User: The target is an Immunity protein 30 domain-containing protein from Exiguobacterium.

Target sequence: MSLKKQLHKAILSNDRTTVQRLVKSLAHEVVLDTFLEVAFNTDDLAVYEIVCDQIQVEQTADWEEAASLLMSQPFCHHPHAYERAYEHAKRAVELDSSRIDLKEYLLFFNAIPDKLMTDDEANELATEILKLRPTSQVAKMHLL

Starting minibinder: SLAKKKLEEAKKEAEKKIAENNKKDALKHKVYQEILAHVNIAEGNIDEGTTDAEADKILERFEKIKKIALKKL

Co-folded model of the target and the binder:
């Protein structure tokens, strides 16, 4: 059984110890993909709680990104999901300000009807993104 | 890719529904604005380096999100 399949099974069974061990042996994109897979298949907020526990163990941009995407994608129908996702996304950027992709993701929170990020905040962020990555399509389209 | 074309079709559908300005459809308008925001994220995750399998997974997840959002109607 692959490490990814072992992680999927550990998340399903709420095996926090096995999750903590396995995530150290897997690339972030594989870990994130696996959490999202379990969440979409189960609609079980326990998946998000496991990620929140990981944030308490290790405060990283990767875990905050995972928490944000869980709330904005599979769990977007839950009460206050987009607010929680926005707070996690902001913390992810604070933890790793060099990740331009996380800044681009933050603009999503201006695009949704809740408009959690204001137009002024989004314009400032898009301008910052373009200084760092002049080819950013999402930042360019935002300022048009 | 086929996934990107299907995402573009979903984007056009959402934009069309938004353009249908109707007072009784105010909730429908907000739901399709939410869907449009998600299609833009999904499109941004697909580039020339994305495999067909990766793109298909992105599309599948978007379709699940669209279903979730439409239940609000």
């Amino acid at each position: 059984m692959s490490l990814k399949k072992q992680l999927h099974k550990a998340i399903l069974s709420n095996d926090r110890t096995t999750v903590q061990r396995l995530v150290k042996s897997l690339a972030h994109e594989v870990v994130l993909d696996t959490f999202l897979e379990v969440a979409f298949n189960t609609d079980d907020l326990a998946v998000y709680e496991i990620v929140c526990d990981q944030i308490q163990v290790e405060q990283t941009a990767d875990w905050e990104e995972a928490a944000s995407l869980l709330m904005s994608q599979p769990f977007c129908h839950h009460p206050h999901a987009y607010e929680r996702a926005y707070e996690h996304a902001k913390r992810a950027v604070e933890l790793d300000s060099s990740r331009i992709d996380l800044k681009e993701y933050l603009l999503f929170f201006n695009a949704i009807p809740d408009k959690l990020m204001t137009d002024d905040e989004a314009n400032e962020l898009a301008t910052e993104i373009l200084k760092l990555r002049p080819t950013s399509q999402v930042a360019k389209m935002h300022l048009l | 890719s086929l996934a990107k074309k299907k995402l573009e079709e979903a984007k056009k559908e959402a934009e069309k529904k938004i353009a249908e300005n109707n007072k009784k459809d105010a909730l429908k308008h907000k739901v399709y604005q939410e869907i449009l925001a998600h299609v833009n994220i999904a499109e941004g995750n697909i580039d020339e380096g994305t495999t067909d399998a990766e793109a298909d997974k992105i599309l599948e997840r978007f379709e699940k999100i669209k279903k979730i959002a439409l239940k609000k109607l």

All structures and binding effects here come from a prediction model, not from laboratory measurement.

What happens with H38V and K57N together?

Reply: Predicted affinity falls sharply, and the variant cannot be placed reliably on the target. In the starting binder, His38 on helix 2 hydrogen-bonds to the target's Tyr82 and Ser72 backbone and rests against Phe108, while Lys57 on helix 3 forms a salt bridge with target Asp33. A valine side chain cannot hydrogen-bond and asparagine has no charge, so either substitution could be responsible. The start remains the working design.

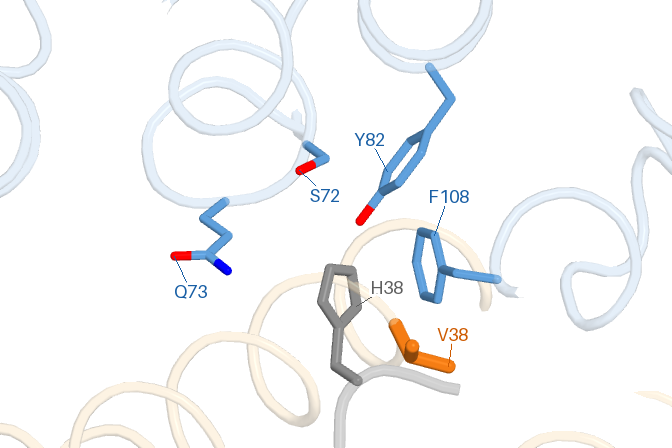
H38V, with the old side chain in gray, the new one in orange, and target residues Ser72, Gln73, Tyr82 and Phe108 in blue. Each close-up shows one of several predicted models, with close polar atoms joined by dashes; the discussion ignores those that don't recur across predictions.

User: What does I68S do?

Reply: The modelled interaction gets stronger. Ile68, on binder helix 3, lies against the target loop carrying Pro74, Cys76 and His77. Serine keeps the Pro74 contact and hydrogen-bonds to the backbone of Gln73 and Pro74, and to His77 through both its side chain and its backbone. A small hydroxyl group seems to suit this loop's exposed polar atoms.

Elsewhere, binder Lys30 and Lys71 gain salt bridges to target Asp114 and Asp43, respectively. Binder Arg61 trades its contacts with target Leu36 and the Asp33 backbone for a hydrogen bond to Gln73, and binder Glu34 loses its hydrogen bond to target Tyr82. I68S enters the working design.

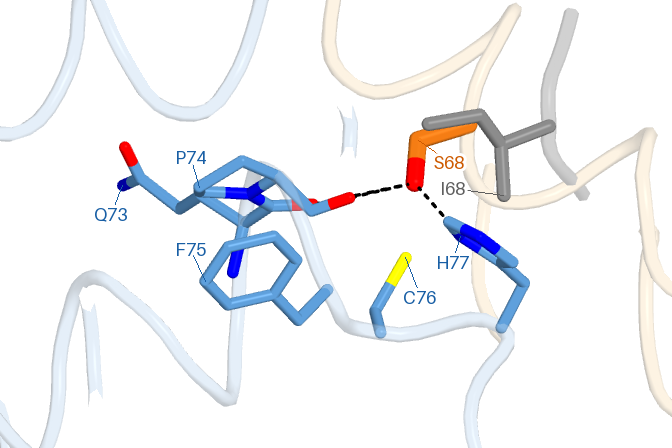
I68S beside target residues Gln73 through His77.

User: How about E43L?

Reply: Predicted affinity is essentially unchanged. Neither glutamate nor leucine at this helix 2 position makes lasting contact with the target, which probably explains why the charge matters little. The working design keeps Glu43.

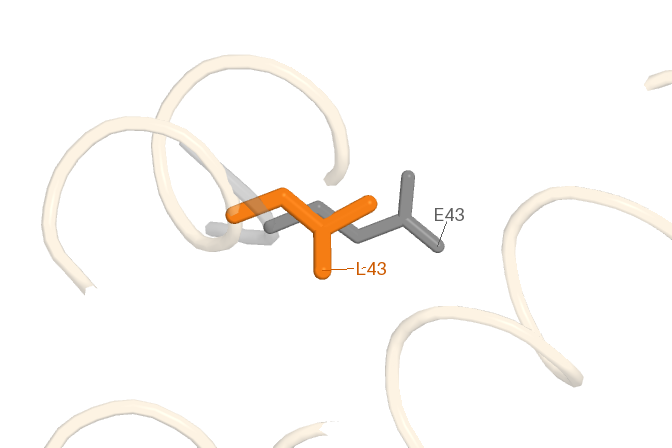
E43L, with no target residue near enough to show.

User: And E34D combined with K71H?

Reply: This variant underperforms badly in silico. On binder helix 2, Glu34 touches target Tyr82 and Pro113, but the shorter aspartate reaches only Tyr82. On helix 3, histidine preserves Lys71's contact with target His77 but loses the salt bridge to Asp43. Lost reach, lost charge or both could account for the drop, and neither substitution is kept.

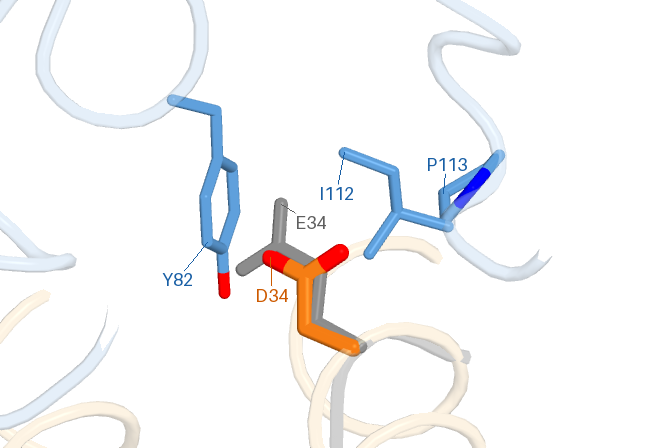
E34D with target Tyr82, Ile112 and Pro113.

User: What comes of K64Q?

Reply: The modelled interaction holds about steady. Glutamine on binder helix 3 leans on target Phe40 as lysine does, suggesting that this contact relies on the side chain's carbon stretch more than its charge. Binder Arg61 loses its hydrogen bond to target Gln73 at no evident cost. Lys64 stays.

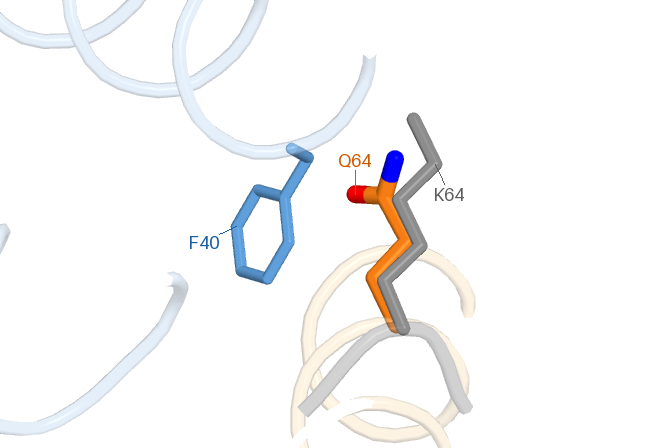
K64Q next to target Phe40.

User: How does S68W fare?

Reply: Predicted affinity falls. Tryptophan contacts target Phe40, Asp43 and His77 and hydrogen-bonds to the Phe40 backbone, but it gives up serine's hydrogen bonds to the loop. The salt bridge from binder Lys71 to target Asp43 also goes. The large ring apparently cannot make up for these losses, even with a new bond from binder Lys72 to the target's Cys76 backbone, so Ser68 remains.

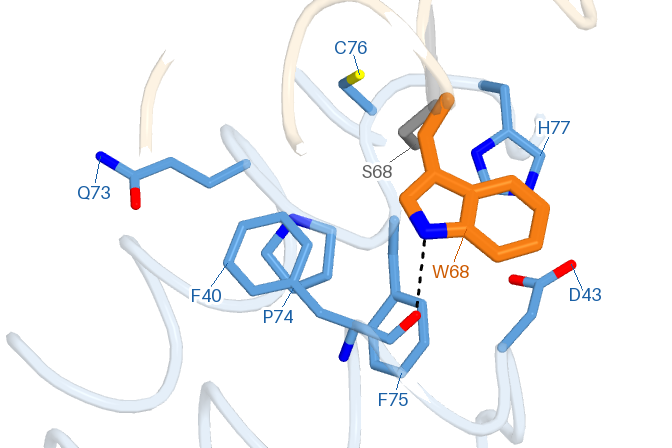
S68W among target residues including Phe40, Asp43, Pro74 and His77.

User: What about Q33V?

Reply: It performs about the same in silico. Both side chains on binder helix 2 sit against target Pro113, so glutamine's amide looks dispensable. Hydrogen bonds appear from binder Glu34 to target Tyr82 and from binder Lys72 to the target's Cys76 backbone, without clear benefit. The working design retains Gln33.

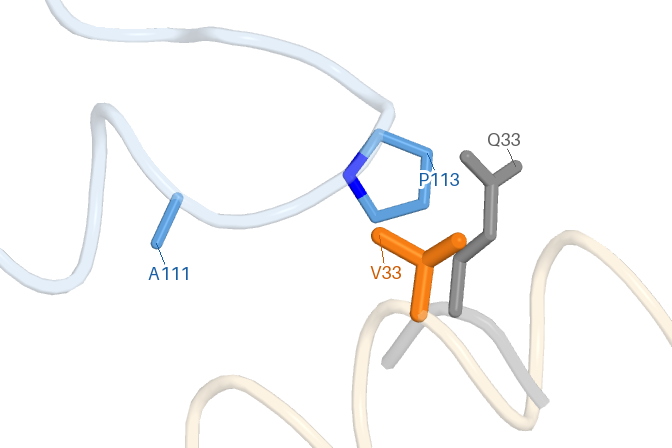
Q33V with target Ala111 and Pro113.

User: What is the effect of I65T?

Reply: Predicted affinity hardly moves. Ile65 on binder helix 3 touches target Phe40 and Gln73, whereas the smaller threonine touches only Gln73. The binder also loses hydrogen bonds from Arg61 and the Ser68 backbone, but Glu34 regains its bond to target Tyr82, and Arg61 settles against target Leu36 and Gln73. These shifts may cancel out. Ile65 is kept.

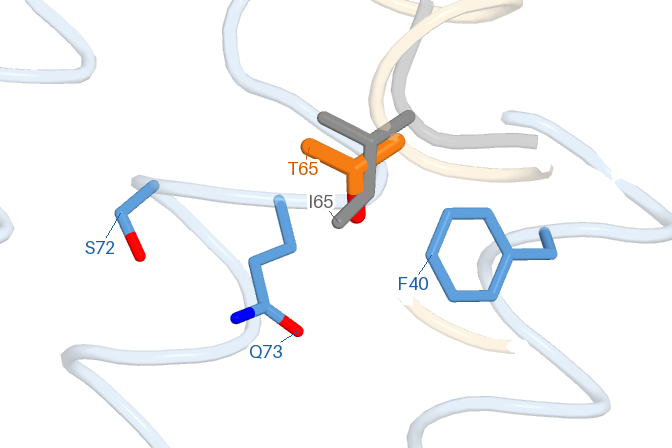
I65T near target Phe40, Ser72 and Gln73.

User: And A37F?

Reply: The modelled interaction gets much weaker. Ala37, on binder helix 2, nestles against target Phe108, Ala111 and Ile112. Phenylalanine loses Ala111 and reaches Tyr82 and Phe109 as well. Although other contacts form, binder His38 comes off target Phe108, and binder Ser68 loses its bond to the target's Gln73 backbone. The ring probably needs more room than this close fit allows, so Ala37 stays.

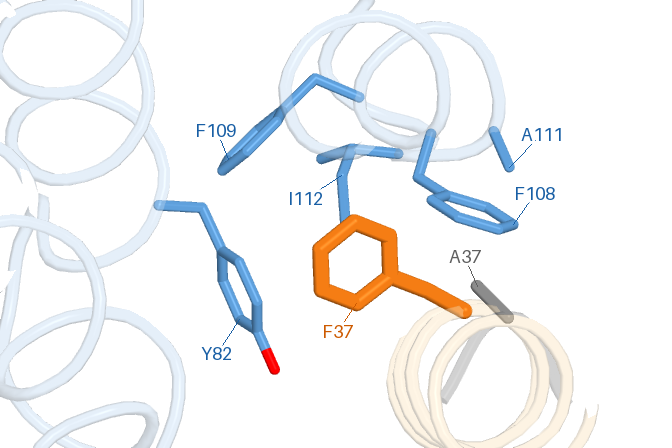
A37F with target Tyr82, Phe108, Phe109, Ala111 and Ile112.

User: What happens with S68Y?

Reply: It underperforms the working design in silico. Like tryptophan, tyrosine hydrogen-bonds to the target's Phe40 backbone and lies against Phe40, Asp43 and His77, and it also touches Pro74. Serine's hydrogen bonds to the loop are again missing. Binder Lys71 keeps its salt bridge this time, which points to those loop bonds as a cost shared by both aromatics. Ser68 is retained.

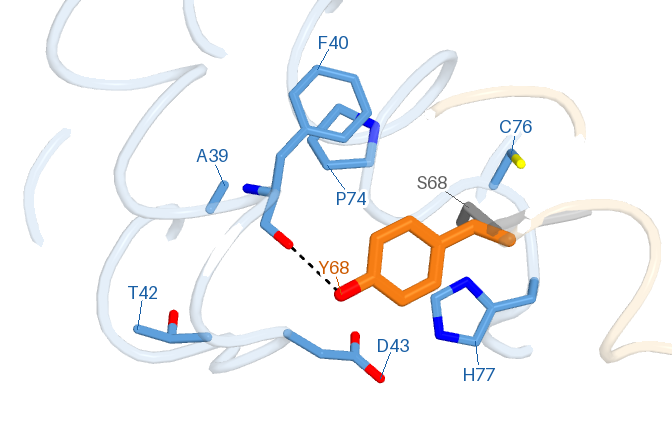
S68Y among target residues including Phe40, Asp43, Pro74 and His77.

User: How does A37E compare?

Reply: Predicted affinity falls steeply. Glutamate touches the same target residues as alanine, Phe108, Ala111 and Ile112, but brings bulk and charge to a nonpolar patch. Binder Glu34 leaves target Pro113 and sits near the similarly charged Asp114, and the binder's Ser68 backbone loses its bond to target His77. Together with A37F, this suggests that the position needs a small side chain. Alanine remains.

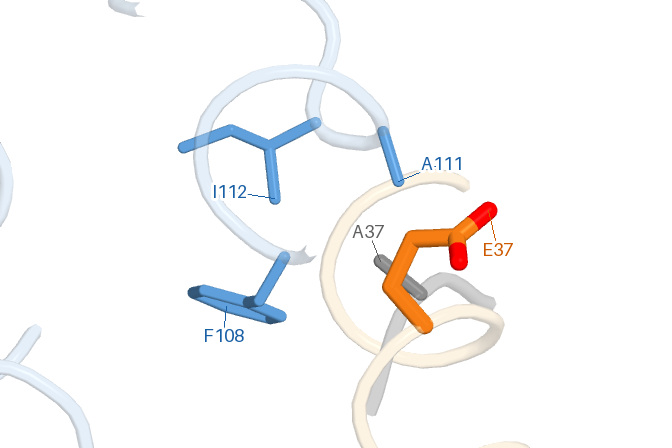
A37E against target Phe108, Ala111 and Ile112.

User: What does S68K do?

Reply: The modelled interaction becomes far weaker. No dependable binding arrangement emerges, so lysine's contacts cannot be described. A long, charged side chain presumably cannot reproduce serine's close hydrogen bonding to the target loop. The substitution is dropped.

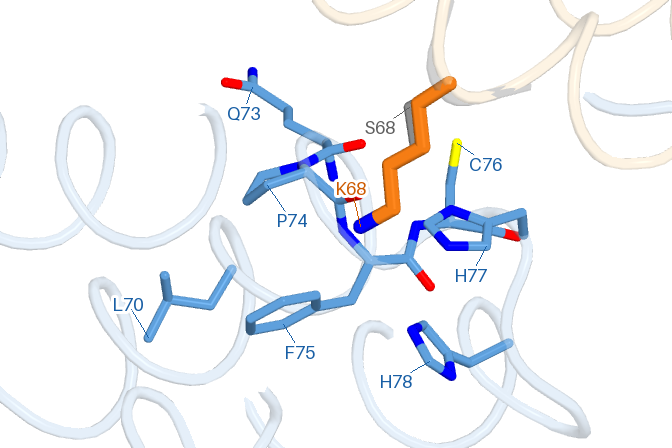
S68K laid onto the working design's pose, with target residues including Gln73, Pro74 and His77.

User: How about A69L?

Reply: This variant underperforms by a wide margin in silico. Ala69 on binder helix 3 only grazes target Cys76, and leucine makes fuller contact. However, neighbouring Ser68 loses its bond to the target's Gln73 backbone and its own backbone bond to His77, while binder Glu34 ends up near target Asp114. The added bulk may push the loop away from the serine, outweighing new hydrogen bonds from binder Glu34 and Lys72. Ala69 stays.

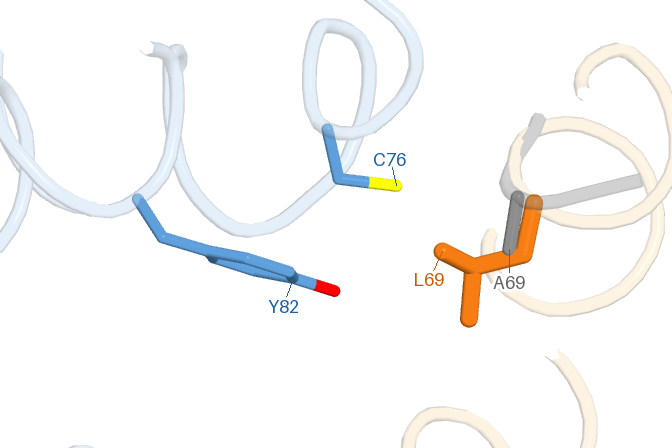
A69L with target Cys76 and Tyr82.

User: And S68E?

Reply: There is a large fall in predicted affinity. Glutamate touches target Phe40, Pro74 and His77 and still hydrogen-bonds to His77, but the bonds to the Gln73 and Pro74 backbone vanish. Its carboxylate cannot donate a hydrogen bond as a hydroxyl can, and it lies near the target's negative Asp43, which likely adds repulsion. The working design keeps serine.

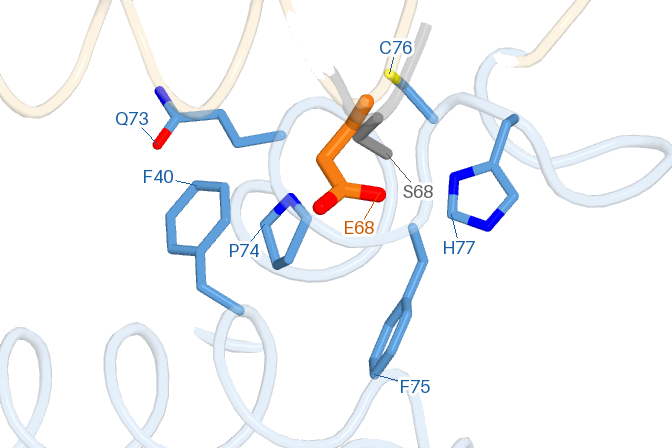
S68E beside target Phe40 and Gln73 through His77.

User: What comes of K23G?

Reply: Predicted affinity rises. Position 23 lies in a binder loop, and neither residue engages the target consistently, so the contacts do not explain the gain. Glycine might let the loop turn more easily. K23G joins I68S in the working design.

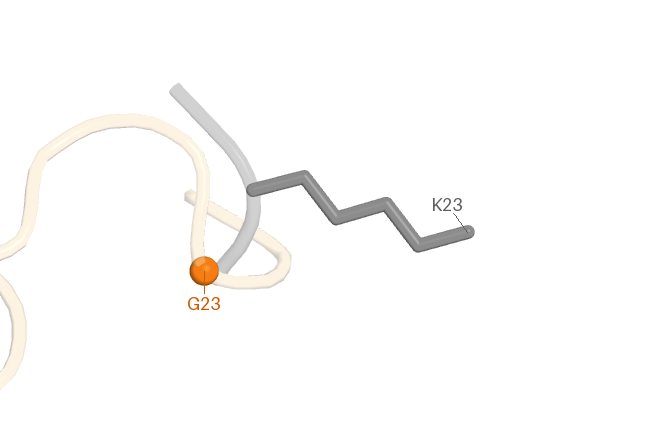
K23G, with no target residue close enough to draw.

User: What about N22A with I41M?

Reply: The pair outperforms the working design in silico. On binder helix 2, Ile41 only brushes target Phe108 at this stage, whereas the longer, flexible methionine rests against both Phe108 and Val138. Position 22, in a binder loop, has no persistent target contact before or after. Fuller hydrophobic contact is a plausible cause, but no variant separates the substitutions. Both are carried forward.

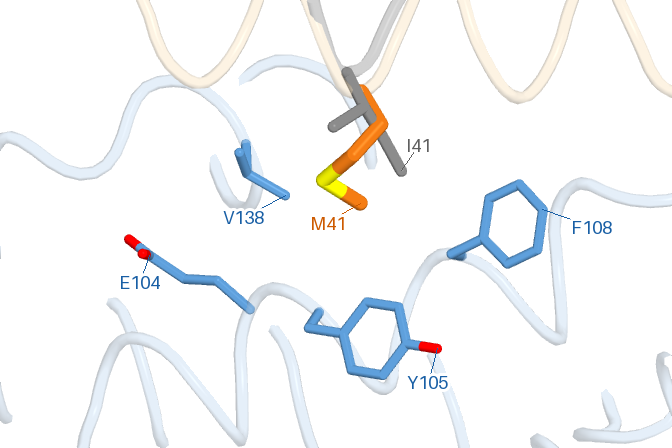
I41M with target Glu104, Tyr105, Phe108 and Val138.

User: How does I46M fare?

Reply: The modelled interaction stays much the same. From this binder loop position, both isoleucine and methionine merely skim target Gln137, so the extra length seems to add nothing. Ile46 remains.

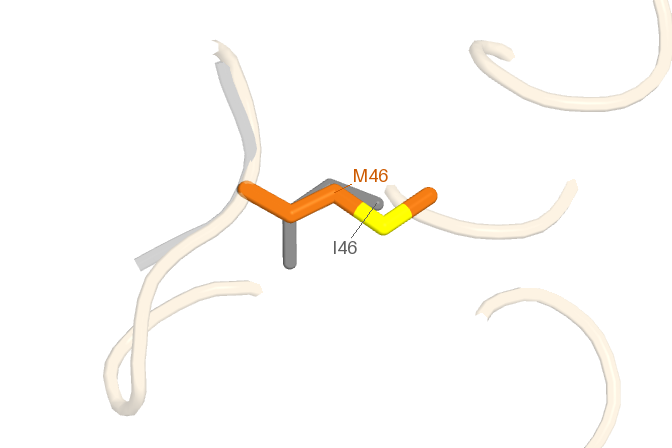
I46M, with no target residue within drawing range.

User: Which design comes out best, and what does this target want from a binder?

Reply: The best carries N22A, K23G, I41M and I68S. It far outperforms the start in silico, and its interface is predicted with confidence.

Its sequence: SLAKKKLEEAKKEAEKKIAENAGKDALKHKVYQEILAHVNMAEGNIDEGTTDAEADKILERFEKIKKSALKKL

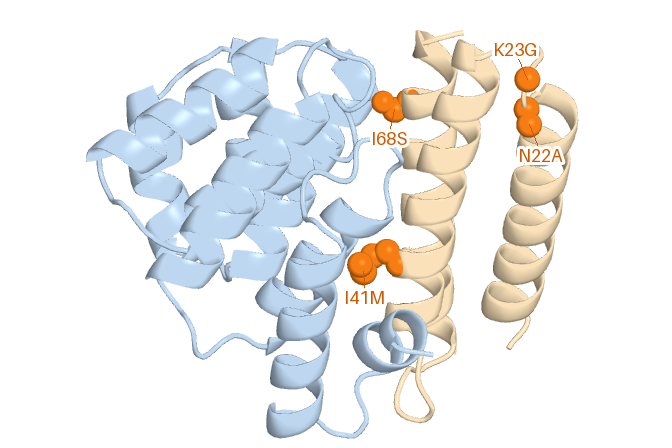
The whole final complex, with the target in pale blue, the binder in pale orange and the side chains that differ from the start as orange spheres.

The predictions favor an interface shared between binder helices 2 and 3. On helix 2, they favor a small Ala37 against target Phe108, Ala111 and Ile112, and probably a flexible hydrophobic Met41 reaching Phe108 and Val138. Binder Lys30 pairs with target Asp114, Glu34 spans target Tyr82 and Pro113, and His38 hydrogen-bonds to target Ser72 and Tyr82.

On helix 3, they favor a small, neutral hydrogen-bonding Ser68 at the target loop from Gln73 to His77, with a small Ala69 beside it. Binder Arg61 and Lys71 offer positive charges to target Asp33 and Asp43, while binder Lys64 and Ile65 cover target Phe40. Away from the interface, glycine is favored at binder position 23, and positions 33, 43, 46, 64 and 65 tolerate the substitutions tried.

The predictions disfavor aromatic or charged side chains at binder positions 37 and 68, and added bulk at 69. They also disfavor H38V with K57N and E34D with K71H, although the share of each substitution within those pairs is unknown.